# Fitting a nanobody to the E33 helix and the I7–F9 strand of a BrnT toxin

The residue to notice first on this target is E33, a glutamate on a helix whose neighbours are mostly small or greasy: L27, G29, A30 and L32. A binder here has to satisfy one acid in a largely nonpolar patch. Beside the helix runs a strand, T6 to F9, whose backbone can pair with a binder's own strand.

The target is a BrnT family toxin from Pseudomonadota; BrnT proteins are the toxin half of a toxin–antitoxin pair.

Target sequence: MTSGRTITFDPAKETANQDKHGVSLSLLGAVLEGETVTREDTRRDYGEARFATYGYVEDRLYVAVWTRRGDILRSISVRKANAREQERYG

The binder is a nanobody, numbered straight along its chain rather than by an antibody scheme.

Starting nanobody: EVQLVESGGGLVQAGESLRLSCAASGSLFSALLSGWYRQPPGKQREGVAAITGFSIKMYAESVKGRFAISKANAKNTVYLQMNSLRPEDTAVYYCKVTIRGRSYWGQGTQVTVSS

Predicted starting complex, target first:
Amino acid sequence: MTSGRTITFDPAKETANQDKHGVSLSLLGAVLEGETVTREDTRRDYGEARFATYGYVEDRLYVAVWTRRGDILRSISVRKANAREQERYG
Amino acid sequence: EVQLVESGGGLVQAGESLRLSCAASGSLFSALLSGWYRQPPGKQREGVAAITGFSIKMYAESVKGRFAISKANAKNTVYLQMNSLRPEDTAVYYCKVTIRGRSYWGQGTQVTVSS
């Protein structure tokens, strides 16, 4: 998937992601280990490229949002895919 | 059932290093994620580092470059090497392992970093 082997995350965003979605930002690592579909998100100017990756972990489809800074990926959010996403990407 | 026991915590001065170990009572070969969380005094538990089954390593931004996670499957052990410790790293550190959809937690080991 990428040349980077290291993923980072902001602890405050990790807490927010767990409160909101019940999922750890570190699950991005597991999402990236399987077959995935990745789309660049260009709908807003985020100041850096933002990507959404869809992939299965233990038979459940997730969507993970991340950015790249050099060889390091930054995990921004992770959640279970909704019904529309399951239909489109599942 | 998997039991996790953390060790290696203690009281150290800022700038020093510690190595935490998390020994599992069962095989970690099939673990989806193995990692470390910490709970600073008066704060919520937060993620520190994680390693996947294919050894993808993940770090909180505040510890990247200072902490290194690893595992030894032959020893059923996950390690956290903590270098250049700072007072804000003071917390109870917990090991967490996820296997086949179940998460297991250790009871924690105290790390205290004085200035």

Everything below, poses and outcomes alike, is computed rather than measured, and could be wrong.

In the starting model, the nanobody's CDR2 does most of the work. T52 hydrogen-bonds to the target's E33, and F54 reaches the same acid through its backbone. K57 and Y59 pair backbone to backbone with the target strand at I7 and F9. Just past CDR2, E61 forms a salt bridge with the target's R74, although the target's D10, another acid, is close by. From CDR1, L32 rests against the target's A30 and V57, while L33 meets L27. In CDR3, R100 and G101 hydrogen-bond to the target's E58 through their backbones.

Each step changes the current template, the best design so far, and is compared with it.

## Step 1: K57D + M58L

Both swaps sit in CDR2, alongside the target strand. K57 pairs through its backbone with the target's I7; M58 lies against I7, S26 and G29. The first swap turns a positive charge negative, and the second exchanges one greasy side chain for another.

The pair is far inferior by the score, so the starting design stays as the template. No trustworthy pose emerges for the variant, so there are no new contacts to read. Because the swaps arrive together, the loss can't be assigned to either.

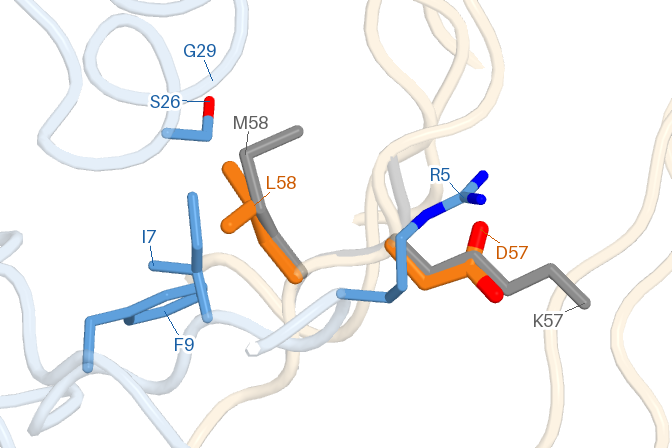
K57D + M58L laid onto the earlier design's pose, with the old side chains in gray, the new ones in orange and the target's R5, I7, F9, S26 and G29 in blue. Dashes in these pictures mark polar contacts in a single prediction; the description keeps to bonds found in a majority of the models.

## Step 2: F54L

F54, also in CDR2, sits over the target's E33, touching it with its ring and hydrogen-bonding to it through its backbone. Leucine is smaller and has no ring.

By the score the variant is superior, and L54 enters the template. The modelled contacts are the same in kind: the backbone hydrogen bond to E33 remains, and the side chain still rests on that residue. They don't explain the gain, though the smaller side chain may simply sit more easily there.

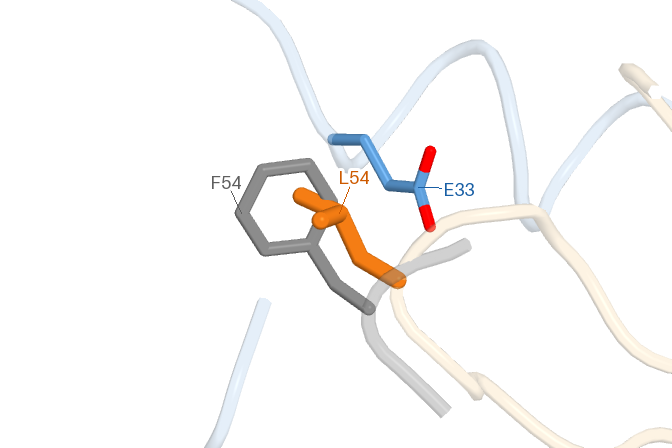
F54L beside the target's E33.

## Step 3: I56L

I56 points into the middle of the site, where it touches the target's M1, I7, G29 and E33. Leucine has the same atoms in a different branching pattern.

This one is inferior by the score, and I56 is kept. L56 still meets I7 and G29 but loses its contact with M1 and E33. Since size and greasiness barely change, the likelier reason is shape: leucine seems to fill this spot less completely.

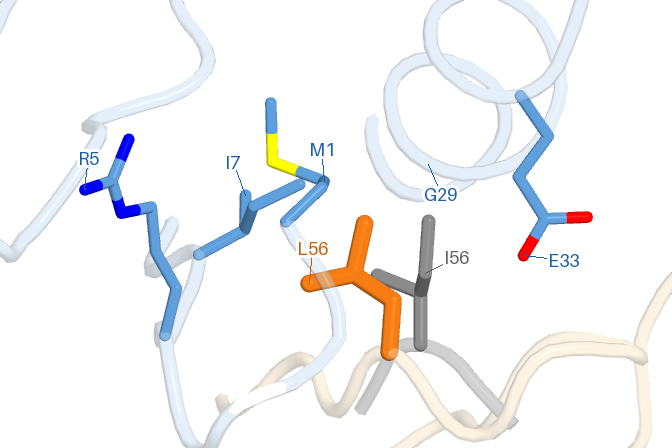
I56L with the target's M1, R5, I7, G29 and E33.

## Step 4: L54I

Back at position 54, L54 holds the target's E33 through a backbone hydrogen bond and side-chain contact. Isoleucine is equally large and equally greasy, but branches closer to the backbone.

The score puts the variant far inferior, and the template keeps L54. With no dependable pose, the new contacts can't be described. Neither size nor polarity separates the two residues, so the position of the branch is the plausible culprit, but that remains an inference.

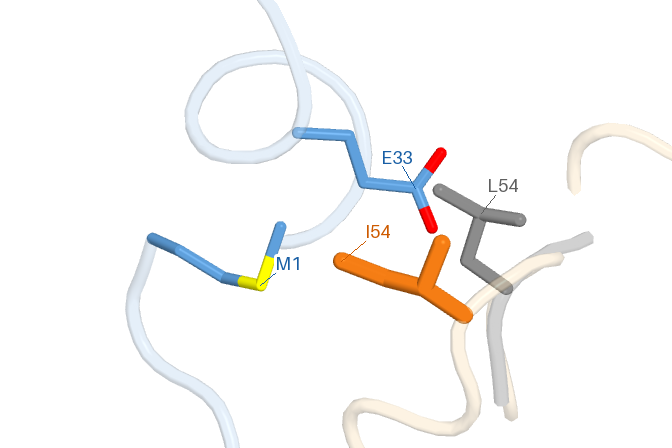
L54I with the target's M1 and E33.

## Step 5: K57V

In the current template K57 makes only slight contact with the target's I7. Valine removes the charge and much of the length.

The two designs are level by the score, and K57 stays. V57 is modelled with a backbone-to-backbone hydrogen bond to I7, a link that doesn't depend on the side chain's charge. That may be why losing the lysine costs nothing visible.

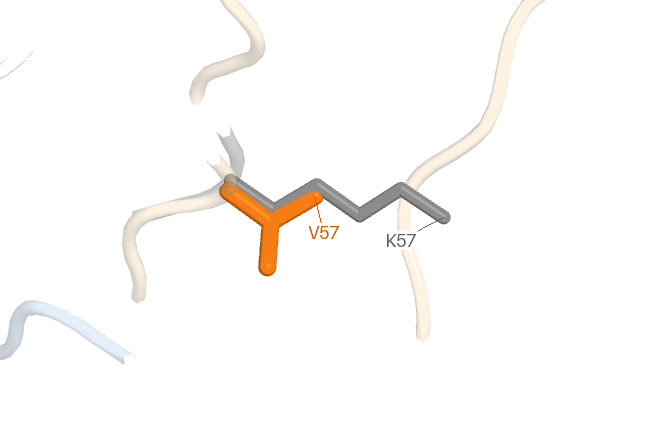
K57V, with no target residue close enough to be drawn.

## Step 6: M58A

M58 lies against the target's I7, S26 and G29, between the strand and the start of the helix. Alanine cuts this long side chain down to a single carbon.

Here the variant is far superior by the score, and A58 joins the template. A58 touches I7, F9 and S26, giving up G29 and gaining F9. Elsewhere the binder's T52 loses its packing against E33, so the gain comes despite a loss. A plausible reading is that a small residue lets the binder and the target strand sit together more comfortably than methionine does.

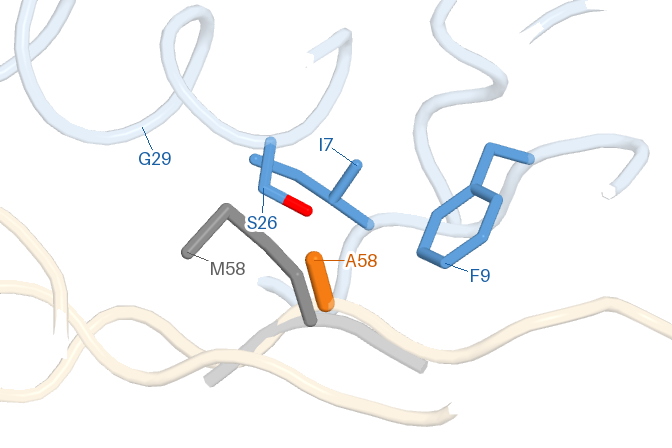
M58A with the target's I7, F9, S26 and G29.

## Step 7: A31I

A31 is in CDR1, next to L32 and L33, and has no steady contact with the target. Isoleucine adds greasy bulk.

The result is inferior by the score, so A31 remains. I31 finds no steady target contact either, while its neighbour L33 loses its hold on the target's L27. The added bulk may disturb the loop without earning anything in return.

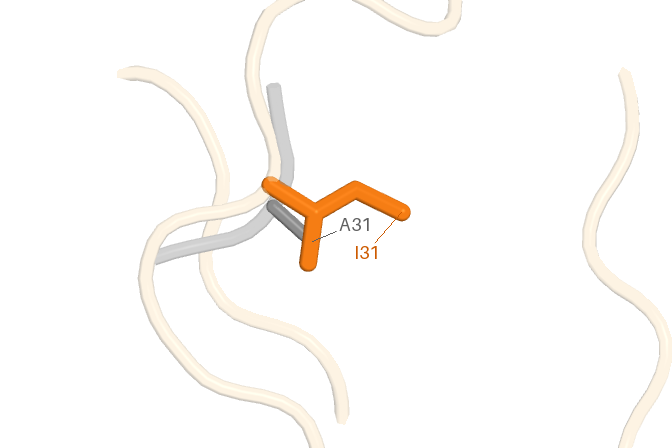
A31I, with no target residue close enough to be drawn.

## Step 8: L54N

L54 still covers the target's E33 and hydrogen-bonds to it through its backbone. Asparagine is polar and a little smaller in reach.

Neither design leads by the score, and L54 is retained. N54 keeps both a hydrogen bond to E33 and contact with it, but the binder's L32 lets go of the target's A30. A polar side chain is reasonable company for an acid, which may offset the lost greasy contact.

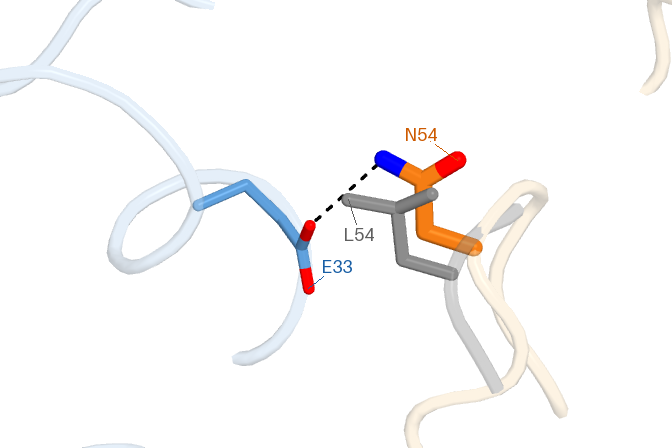
L54N beside the target's E33.

## Step 9: L54Q

The same residue, with the same grip on the target's E33, is now exchanged for glutamine, which is polar like asparagine but longer.

Again the score shows no real difference, and the template is unchanged. Q54 keeps the backbone hydrogen bond to E33 and rests against it as leucine did. The spot apparently accepts either a greasy or an uncharged polar side chain.

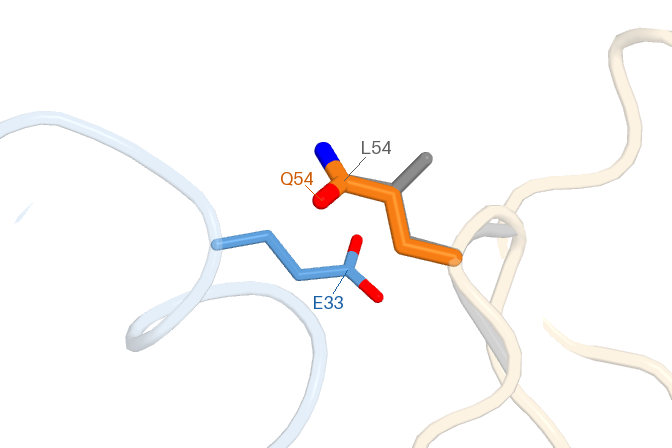
L54Q beside the target's E33.

## Step 10: K96Q

K96, at the start of CDR3, makes only slight contact with the target's Q18. Glutamine removes its positive charge.

By the score the swap is neutral, and K96 stays. Q96 has no steady contact with the target. With so little to lose at this edge of the interface, a flat result is unsurprising.

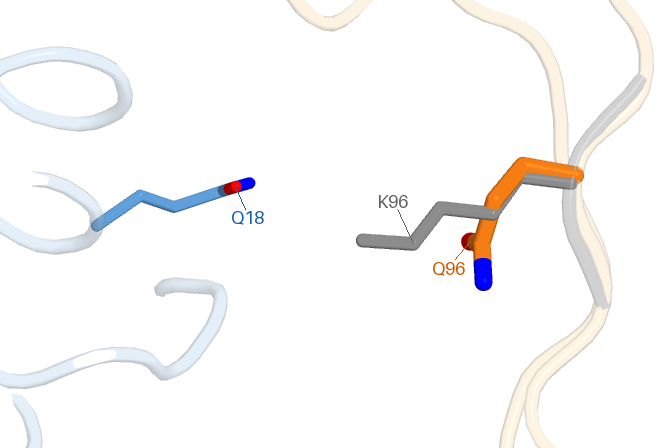
K96Q near the target's Q18.

## Step 11: Y59R + R100F

Y59, in CDR2, rests its ring against the target's T6 and pairs through its backbone with I7 and F9. R100, in CDR3, makes slight contact with the target's E58. One swap puts a charge where a ring was; the other puts a ring where a charge was.

Together they are far inferior by the score, and neither is carried forward. R59 keeps both backbone pairings but loses T6, and the nearby K64 loses its contacts with the target's T8 and I72. F100 still only grazes E58. The lost contacts cluster around position 59, which hints that the ring matters there, but the pair can't be separated.

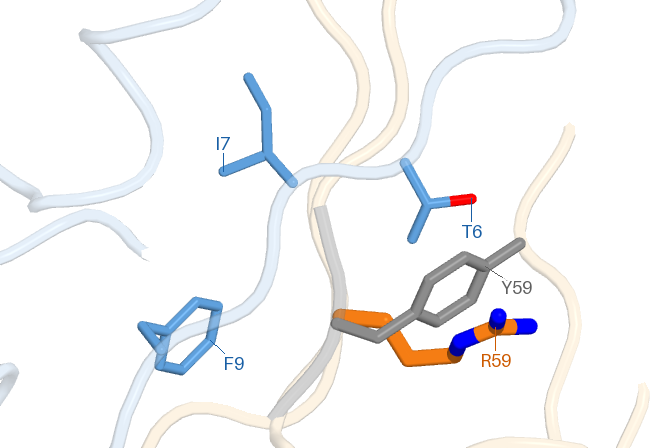
Y59R with the target's T6, I7 and F9.

## Step 12: L32Y + G53R

L32, in CDR1, touches the target's L27, A30 and V57. G53, in CDR2, comes only slightly into contact with E33. The swaps bring in a ring with a hydroxyl at 32 and a long positive side chain at 53.

The pair is superior by the score, and both Y32 and R53 enter the template. Y32 keeps L27 and V57, trades A30 for E58, and so combines greasy contact with a polar neighbour. R53 still makes only slight contact with E33, though its charge suits an acid. Either swap, or both, could be responsible.

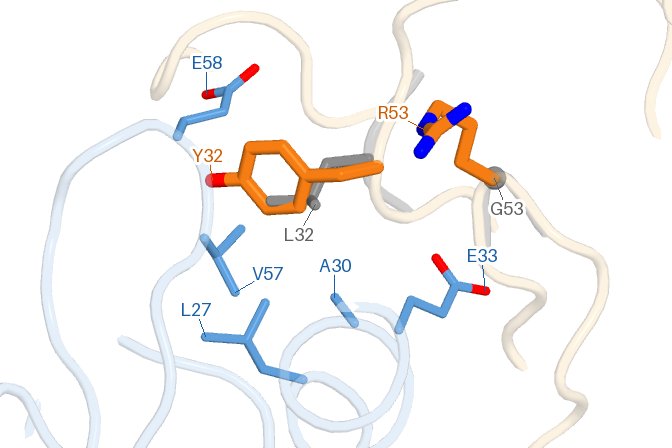
L32Y + G53R with the target's L27, A30, E33, V57 and E58.

## Step 13: T52R + I56F

T52 hydrogen-bonds to the target's E33 and lies against it, G29 and A30. I56 meets I7, G29 and E33. Both replacements are considerably larger, and the arginine is also charged.

This combination is far inferior by the score; T52 and I56 remain. The variant has no reliable pose, so its contacts are unknown. Crowding is a fair suspicion, since both positions lie close to the helix, but the blame can't be divided between them.

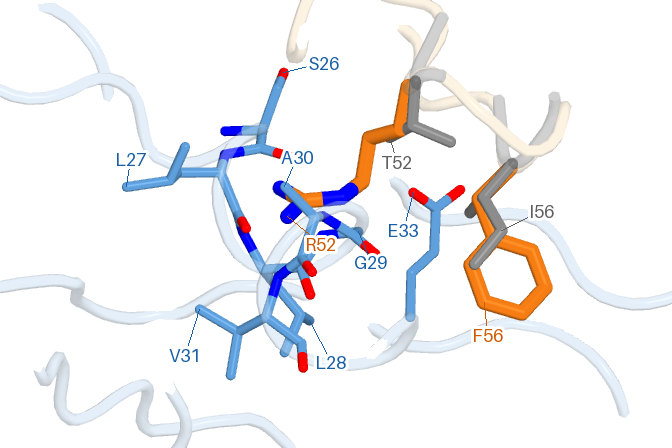
T52R + I56F laid onto the earlier design's pose, with the target's S26, L27, L28, G29, A30, V31 and E33.

## Step 14: K57E

K57 pairs through its backbone with the target's I7. Glutamate reverses its charge.

The score calls it a tie, and K57 is kept. E57 preserves the pairing with I7, and the binder's K64 gains contact with the target's T6. A negative charge is therefore tolerated here in this template, so charge alone is a weak explanation for the failure of K57D + M58L.

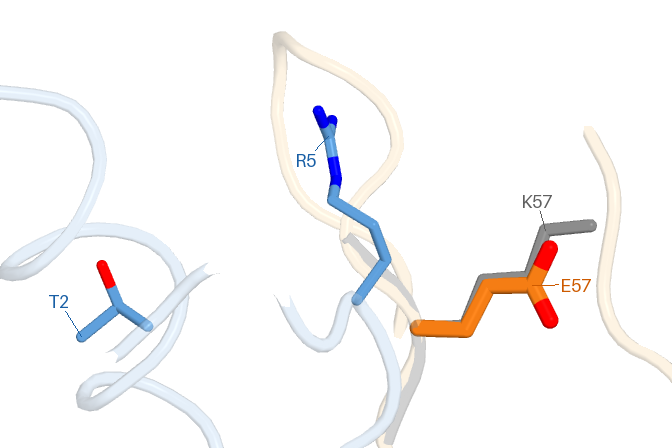
K57E with the target's T2 and R5.

## Step 15: R100K

R100 hydrogen-bonds to the target's E58 through its backbone. Lysine keeps the positive charge on a different side chain.

There is nothing to choose between them by the score, and R100 stays. K100 makes the same backbone hydrogen bond to E58. With both charge and contact preserved, an even result makes sense.

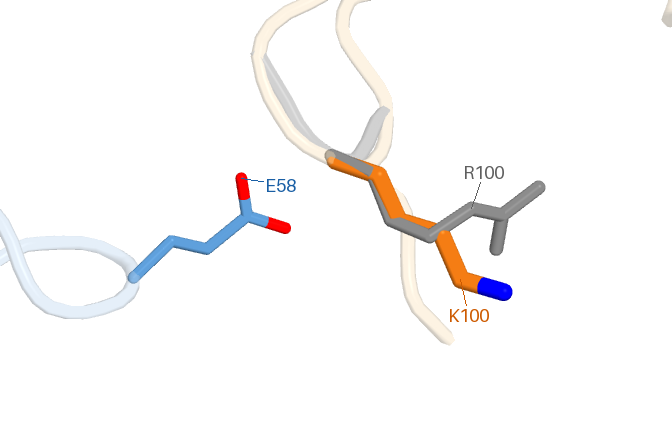
R100K beside the target's E58.

## Step 16: K57T

K57 again offers its backbone to the target's I7. Threonine is short, polar and uncharged.

The variant matches the template by the score and doesn't replace it. T57 pairs backbone to backbone with both R5 and I7, yet the additional pairing brings no visible benefit. The side chain at 57 again appears to matter little.

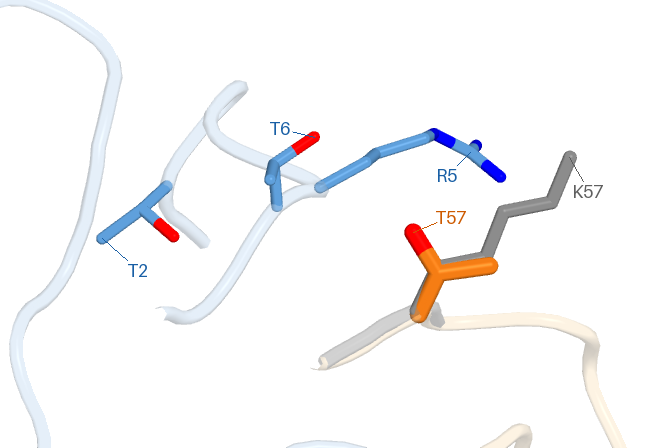
K57T with the target's T2, R5 and T6.

## The best design: F54L + M58A + L32Y + G53R

The template left standing carries four swaps relative to the start and is far superior to it by the score.

Best nanobody: EVQLVESGGGLVQAGESLRLSCAASGSLFSAYLSGWYRQPPGKQREGVAAITRLSIKAYAESVKGRFAISKANAKNTVYLQMNSLRPEDTAVYYCKVTIRGRSYWGQGTQVTVSS

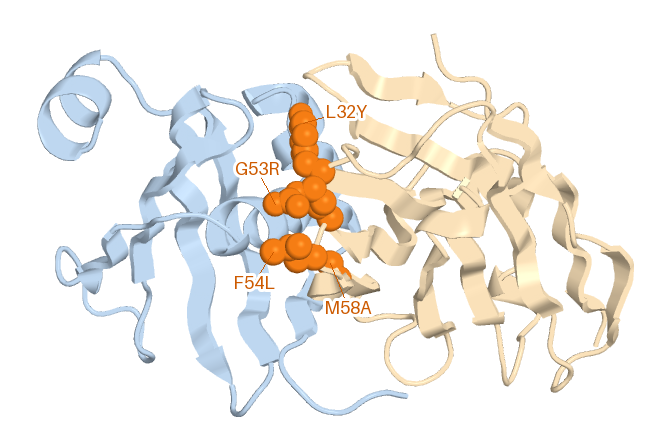
The whole final complex, with the target in pale blue, the binder in pale orange and the side chains that differ from the start as orange spheres.

## What this target wants from a binder

The predictions favor a CDR2 that lies along the target's I7–F9 strand and reaches over to E33. At 58, between the two, they favor a small residue: alanine is far ahead of methionine. At 56 they favor isoleucine; leucine does worse, and phenylalanine fails in company with T52R. T52, which hydrogen-bonds to E33, is best left alone, though that same pair is the only evidence.

At 54, over E33, leucine beats phenylalanine, and asparagine and glutamine match leucine. Isoleucine is the one to avoid. At 57 the backbone pairing seems to count more than the side chain, since valine, glutamate and threonine all equal lysine; aspartate was tried only alongside M58L.

Tyrosine at 59 looks worth keeping for its contact with T6, with the caution that its replacement came paired with R100F. At 100, a positive residue near E58 is a safe choice. In CDR1, tyrosine at 32 is favored together with arginine at 53, their separate shares unknown, and extra bulk at 31 is best avoided.

Two untested framework contacts also persist in the best model and seem sensible to preserve: E61 with the target's R74, and K64 against T8 and I72. Whether any of these designs truly binds remains an open question.